Fitting a Minibinder to a Polymerase Beta Nucleotidyltransferase Domain

We start with a 65-residue minibinder set against a polymerase beta nucleotidyltransferase domain-containing protein from Candidatus Pacearchaeota. All structures here are computed, and every verdict on binding is a prediction from a modelled interface, not a measurement.

The target sequence: MSEDYLKFLILVSKDFRKKQGIVDIILYGSSVKGKINPRDVDIAILFDNFSIDKRLGILREYKEKIKKKINNPDIIQINLSEFFDSHFLARESIIVEGYSLINNKPFSETLGFFGYMLFTYTLKGLNHNDKTKFTYSLIGRGKNKGILKGLNAEPIGKGAVLIPIGNSYVFDEFLKKWNIKYKSRKVLAV

The starting design: MSKKIIAIYLDPGSKEPLKTGEKDAKEVLERIKKYSKKFLPVLEKMIKSGSLSFISADELKKRYR

This is the structural model for those sequences.
Amino acid sequence: MSEDYLKFLILVSKDFRKKQGIVDIILYGSSVKGKINPRDVDIAILFDNFSIDKRLGILREYKEKIKKKINNPDIIQINLSEFFDSHFLARESIIVEGYSLINNKPFSETLGFFGYMLFTYTLKGLNHNDKTKFTYSLIGRGKNKGILKGLNAEPIGKGAVLIPIGNSYVFDEFLKKWNIKYKSRKVLAV
Amino acid sequence: MSKKIIAIYLDPGSKEPLKTGEKDAKEVLERIKKYSKKFLPVLEKMIKSGSLSFISADELKKRYR
């Protein structure tokens, strides 16, 4: 997301929250995943305990304030009681990856945590030469530092690494480029 | 050196469920109390019901050793 659009959203969100008793307004989705030109702007408005009619009314008001400057806004509402529930399908994208527009920082940091992607992978199926080349690309060789240092990774063990959530896209593409079999899951950690 | 990591899993469909101890849950709640009291009641409820999972960095490392 461009810096100008982000600054606009922060200003509107901070002013808007003063009057409505909102817990947070959170930017998520492609806008926070390092896309150069995100087409969709995904926003969640988190409420303490408001009726659906009141939440929808406030959502419409917020959408009108940003609509003329933000192309294609997609705004959802949710109460705090439902925010962490497994039936809320967007919860991981918001909680682990989201950016708090009210607090001007990653949402996970408002909870006292950092967002990570846990990658687990296997080199099974690679020949010895490819395993060596992959390992040097991963941890470095000689003067080359490797991708893990560049991404501020936390090594966990054999075939397991925590990547800060903002850098996870880079590591995902790296593993795909090397055709590595892997799994990933979003986590909060300290 | 290694950070002390307490991981919170929000994906209940995971096939890697992690058991949590009361110590880990207590540390999570103390951090949330410090940083944002508004989330404390809902998270206490979810921890009490077993809807959230926590793991220490040491236990996480054991699983992938």

The binder's first strand pairs with the target strand carrying Leu188 and Val190. Its first helix covers target Phe113, its second sets Phe39 among hydrophobic target side chains, and its third rests on target Ile156. Each step swaps binder residues in the working design, the best so far.

True or false: would A7G/Y9M outperform the starting design? True, it is predicted to bind better. Binder Gly7 forms a backbone hydrogen bond with target Leu188, which alanine only grazed. Position 9 leaves target Arg185 and Val187, and its flexible methionine lies against Glu92 and Ile95, while binder Ser14 loses its bond to Arg185. The strand seems to reseat itself, though neither swap can be credited alone. Both enter the working design.

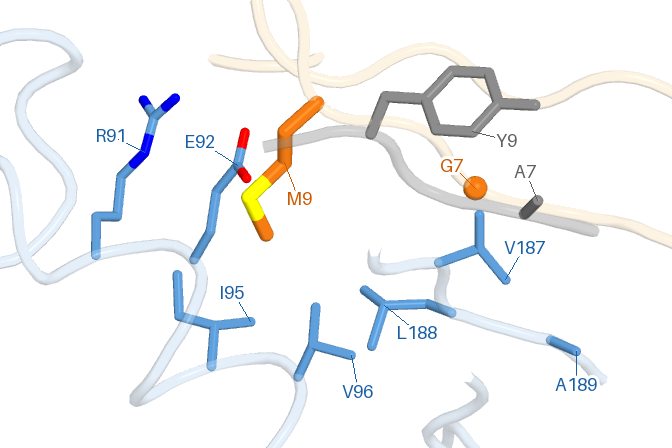
Y9M and A7G near target Glu92, Ile95 and Leu188, with old side chains gray, new ones orange and target residues blue. The close-ups each come from a single predicted structure, whose polar contacts are dashed; the text follows the consensus of the predictions, so the two can differ.

Would L43Q make the binder hold on more firmly? No, the predicted hold is about the same. In the binder's second helix, leucine's contact with target Phe84 gives way to a hydrogen bond from glutamine to the backbone of target Leu111. The trade looks even, and Leu43 stays.

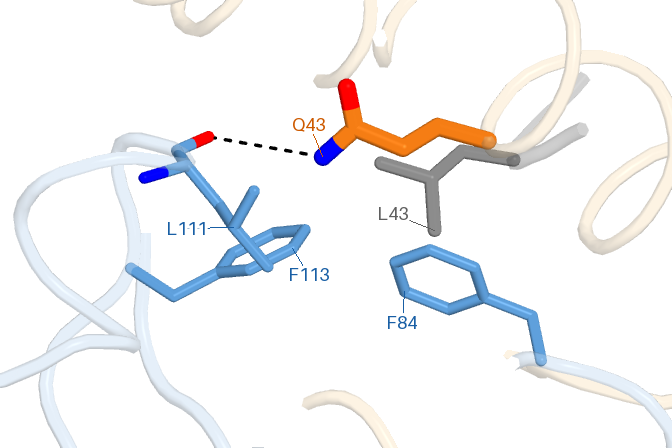
L43Q beside target Phe84, Leu111 and Phe113.

Is L10R/L52F a gain-of-affinity change? No, predicted affinity drops. Phe52, in the binder's second strand, sits more fully against target Leu188. In the loop, binder Arg10 makes a backbone hydrogen bond to target Arg91 but brings positive charge near target Arg185. Repulsion may outweigh the gains, and we keep neither swap.

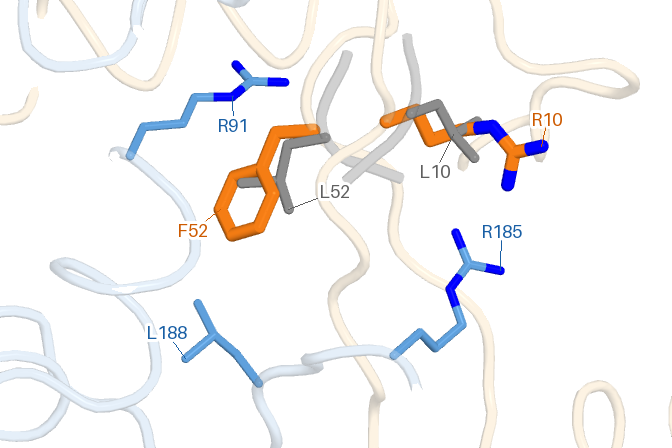
L10R and L52F with target Arg91, Arg185 and Leu188.

What does I32H do to affinity? The computed affinity decreases. In the binder's first helix, isoleucine rested on target Phe113. Histidine keeps that contact, adds target Gly112 and Val190, and hydrogen-bonds to the Leu111 backbone. However, binder Lys38 and Leu43 lose target Val23 and Phe84 respectively, so the polar ring may unsettle the neighbouring helix. Ile32 stays.

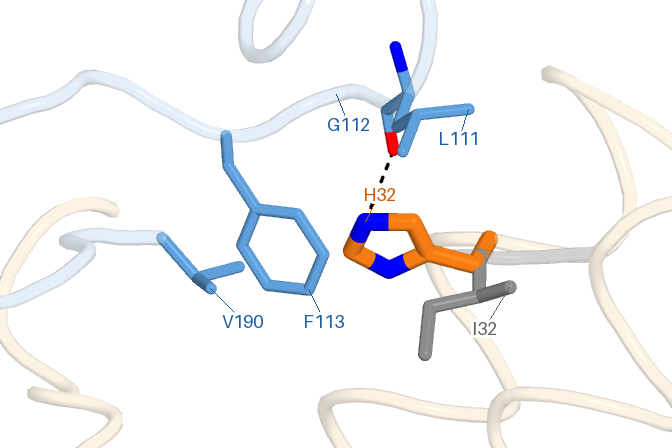
I32H among target Leu111, Gly112, Phe113 and Val190.

Is P12N an improvement or a regression? A regression, in the prediction. The binder's loop proline leaned on target Ser86, whereas asparagine finds no lasting partner. Binder Tyr64 picks up target Leu118, but proline's contact and stiffness are probably worth more, and we retain it.

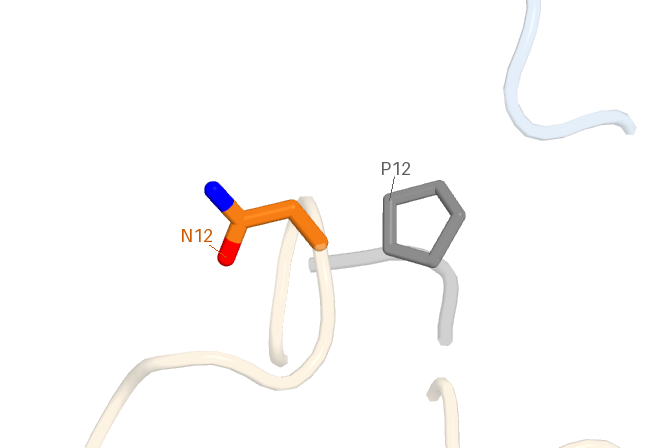
P12N, with the old binder laid onto the new pose and no target residue near enough to draw.

Would I6L/M9G compromise the hold? Yes, it is expected to weaken. Binder position 6 shifts from target Val187 and Ala189 to Val190, and Gly9 has no side chain to reach Glu92 and Ile95. Binder Ile5 also loses its backbone bond with Val190, suggesting a looser strand pairing. Both swaps are dropped.

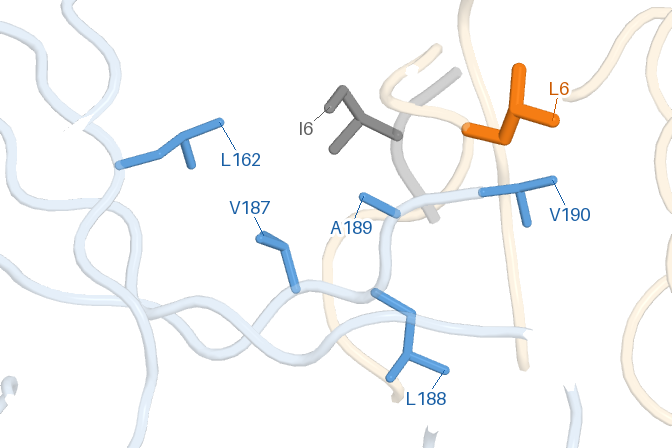
I6L near target Val187, Ala189 and Val190.

True or false: would I8R/L52A outperform the working design? False, it is predicted to fall far short. Binder Ile8 only brushed target Arg185, while arginine presses against it, like charge against like. Binder Ala52 loses leucine's faint touch on target Leu188. Repulsion and a hollowed binder core could both contribute, and neither swap is kept.

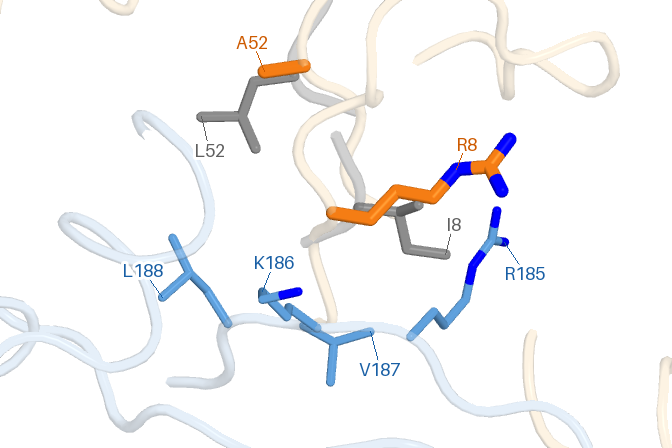
I8R and L52A with target Arg185, Val187 and Leu188.

Would F54Y/R65I give a firmer grip? No, the modelled grip is much weaker. Phe54, in the binder's second strand, lay against target Phe113, and tyrosine loses that contact. The binder's terminal residue has no stable target contact either way. Suspicion falls on the added hydroxyl, which may suit this oily site poorly. We discard the pair.

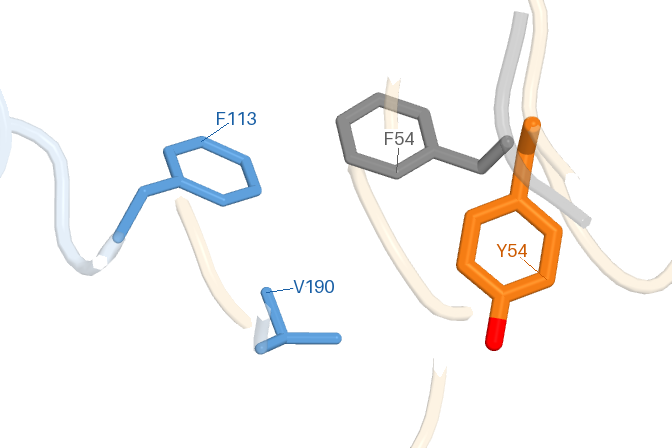
F54Y near target Phe113 and Val190.

Does L10Q/F54Y gain affinity? No, predicted affinity falls sharply. Binder Gln10, like the leucine, is marginal to the interface. Binder Tyr54 again leaves target Phe113 and merely grazes Val190, while the first strand loses Ile5's backbone bond to that valine. Two large losses now share the tyrosine, and these swaps go too.

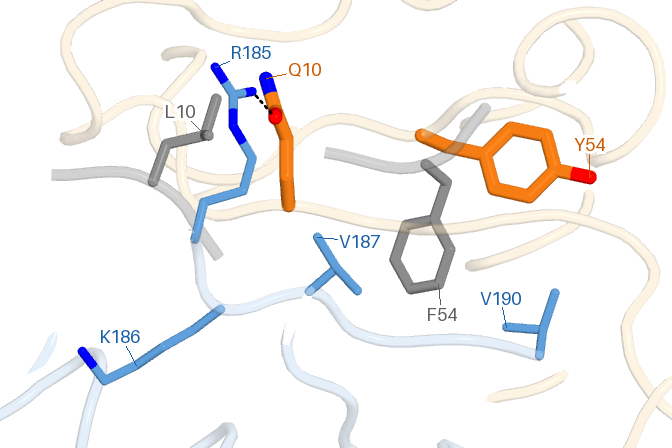
L10Q and F54Y near target Arg185 and Val190, with the old binder laid onto the new pose.

How does S36I affect affinity? Affinity is computed to decrease. Between the binder's first two helices, serine just touched target Thr110, whereas isoleucine settles on Leu111. Other contacts appear too, though binder Lys38 loses target Val23. The contacts do not readily explain the decline; perhaps a branched side chain strains the turn. Ser36 remains.

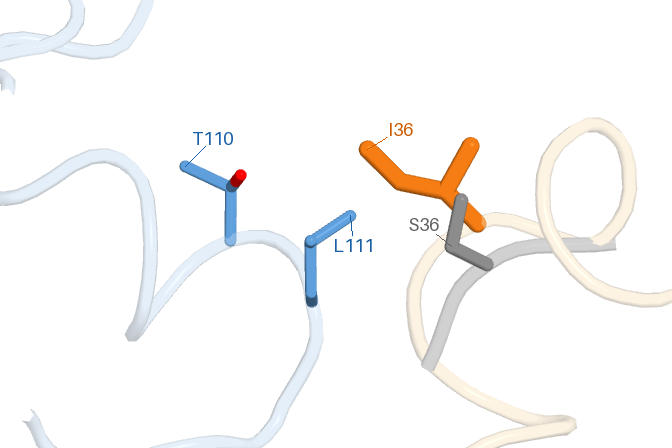
S36I beside target Thr110 and Leu111.

Is L43S/S51T an improvement or a regression? Neither, it is predicted to perform on par. Binder Ser43 gives up target Phe84, but binder Leu52 takes up that contact, possibly compensating. In the binder's loop, Thr51 skims the target as lightly as serine did. The working design is unchanged.

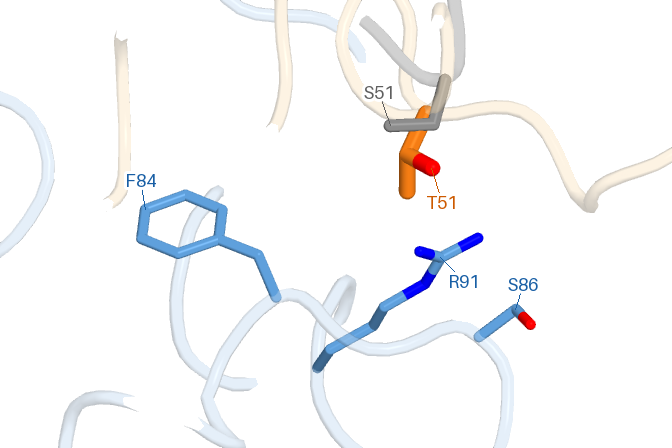
S51T near target Phe84, Ser86 and Arg91.

Would K3R/F54Y loosen the hold? Yes, and severely, by prediction. Binder Arg3 loses lysine's slight contact with target Val190, and binder Tyr54 once more abandons Phe113. Tyrosine has never been tried alone, but three large losses with different partners make it the likely cause. Neither swap is adopted.

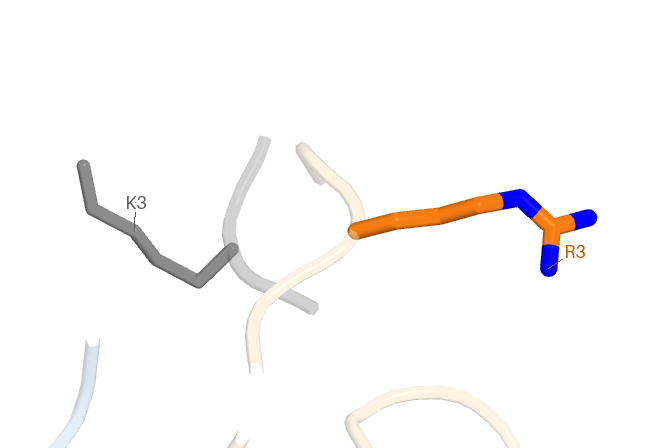
K3R, with the old binder laid onto the new pose and no target residue within drawing range.

True or false: would M1F/G7P beat the working design? False, its predicted binding is far poorer. Binder position 1 has no consistent contact before or after. Binder Pro7 touches target Val187, but the backbone bond to Leu188 is gone, as is binder Phe54's contact with Phe113. Proline has no amide hydrogen to donate and probably disrupts the strand pairing. We reject both swaps.

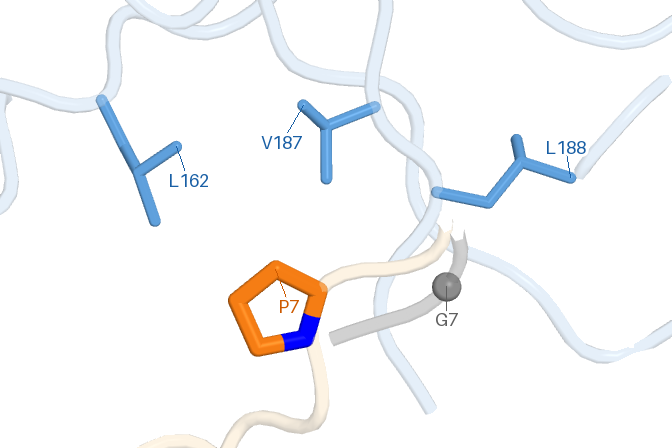
G7P beside target Leu162, Val187 and Leu188.

Would I32V make the binder hold more firmly? Yes, the predicted hold is firmer. Valine, one carbon smaller, still rests on target Phe113. Binder Phe39 gains target Phe83, while binder Lys38 and Leu43 release Leu80 and Phe84. The contacts give no clear explanation, but a smaller hydrophobic residue may let the helices seat better. Val32 joins the working design.

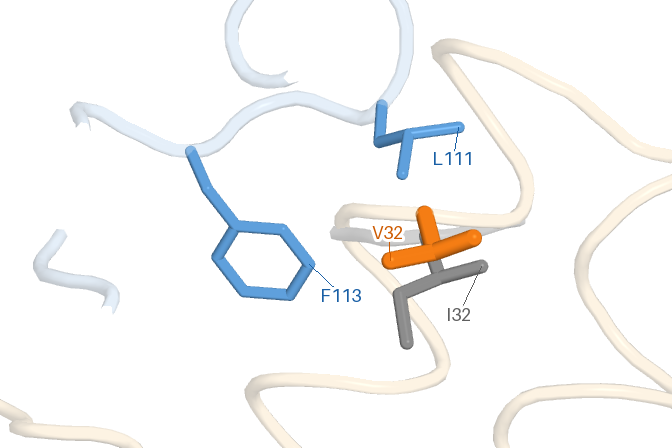
I32V beside target Leu111 and Phe113.

Is L10V/V32I a gain-of-affinity change? No, it reduces computed affinity. Binder Val10 stays peripheral, and Ile32 meets target Phe113 as valine did. Binder Lys4 and Asp11 gain salt bridges, while binder Ser2 and Lys3 lose target Glu154 and Phe114 respectively. The result fits a preference for valine at 32, although the loop swap may share responsibility. Neither is kept.

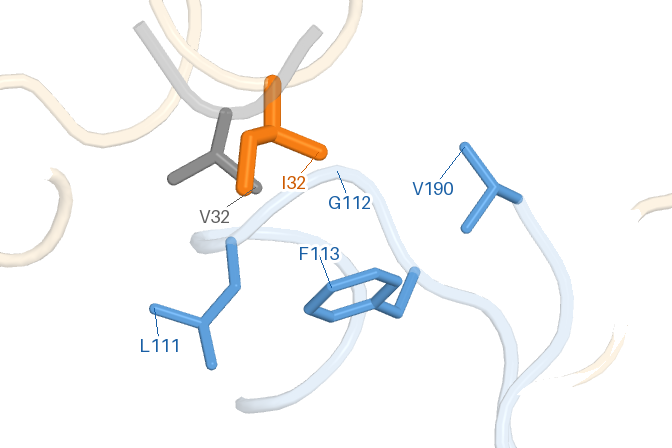
V32I with target Leu111, Gly112, Phe113 and Val190.

What is the effect of V28A/L43I? Predicted affinity increases. In the binder's first helix, Ala28 still contacts target Phe113, while position 43 moves its light touch from Phe113 to Leu111. Binder Lys3 gains a hydrogen bond to target Tyr116, and binder Met9 gains Val96 and a backbone bond with Lys186, though Ile5 and Ile6 lose some packing. Less bulk over Phe113 may again help, but the swaps are not separated. Both are carried forward.

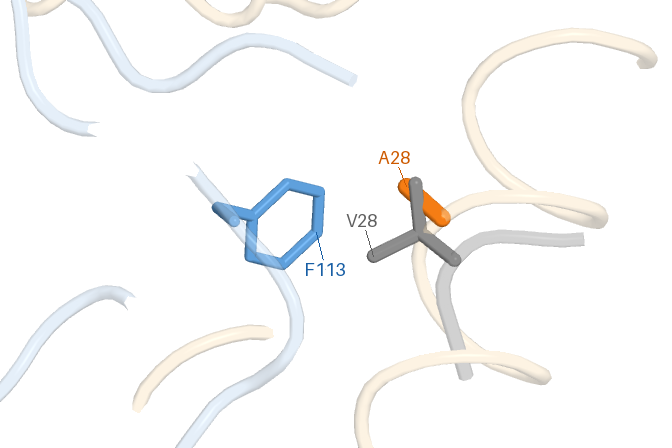
V28A beside target Phe113.

Is K4Q/I8K an improvement or a regression? A large predicted regression. Binder Gln4 loses lysine's backbone bond with target Val190, and binder Lys8 leaves target Arg185, where isoleucine lay. Binder Lys3 also loses its salt bridge with target Glu154. Positive charge at 8 may again be unwelcome, and both swaps are set aside.

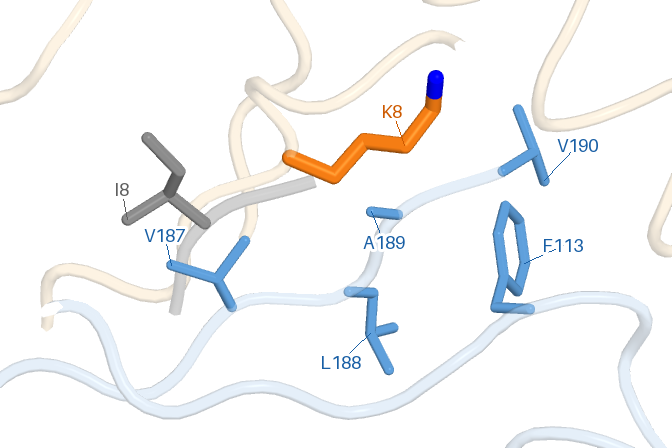
I8K near target Phe113, Val187 and Leu188, with the old binder laid onto the new pose.

Would I8Q/F39I compromise the hold? Yes, the model expects it to slacken. Binder Gln8 keeps contact with target Arg185 and adds a hydrogen bond. But binder Phe39 touched target Val23, Leu46, Leu80, Phe83, Phe107 and Leu111, and isoleucine reaches only Leu111. An underfilled pocket is a plausible cause, though the glutamine may contribute. We keep neither.

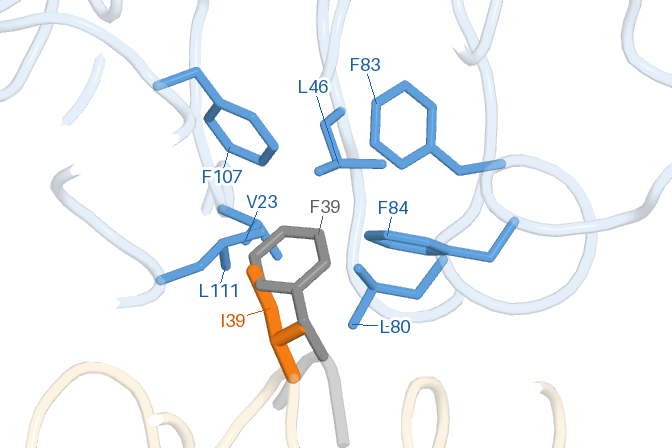
F39I with target Val23, Leu46, Leu80, Phe83, Phe84, Phe107 and Leu111.

The best design overall carries A7G/Y9M/V28A/I32V/L43I. It is predicted to bind far better than the start, with a confidently modelled interface.

Its sequence: MSKKIIGIMLDPGSKEPLKTGEKDAKEALERVKKYSKKFLPVIEKMIKSGSLSFISADELKKRYR

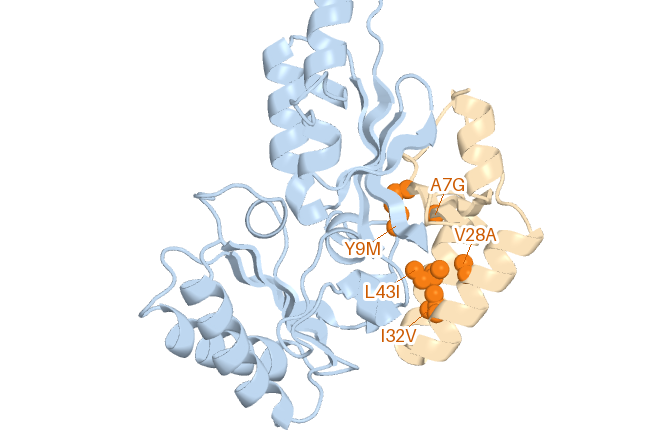
The whole final complex, with the target pale blue, the binder pale orange and side chains that differ from the start as orange spheres.

So what does this target want? The predictions favor a binder strand paired with target Lys186, Leu188 and Val190, with glycine at 7, isoleucine at 8 and methionine at 9 reaching toward target Glu92 and Val96. Over target Phe113 they favor small hydrophobic residues, valine at 32 and probably alanine at 28, alongside phenylalanine at 54. Binder Phe39 supplies a large aromatic ring for the pocket around target Leu80 and Phe107. At the edges, the best model has binder Lys3 paired with target Glu154 and binder Tyr64 against Ile156, while position 43 appears tolerant.

The predictions disfavor histidine at binder position 32, isoleucine at 36 and asparagine in place of Pro12. From paired swaps, they also warn against tyrosine at 54, proline in the pairing strand, positive charge near target Arg185, and shrinking Met9 or Phe39. Extra contacts alone do not ensure a better prediction.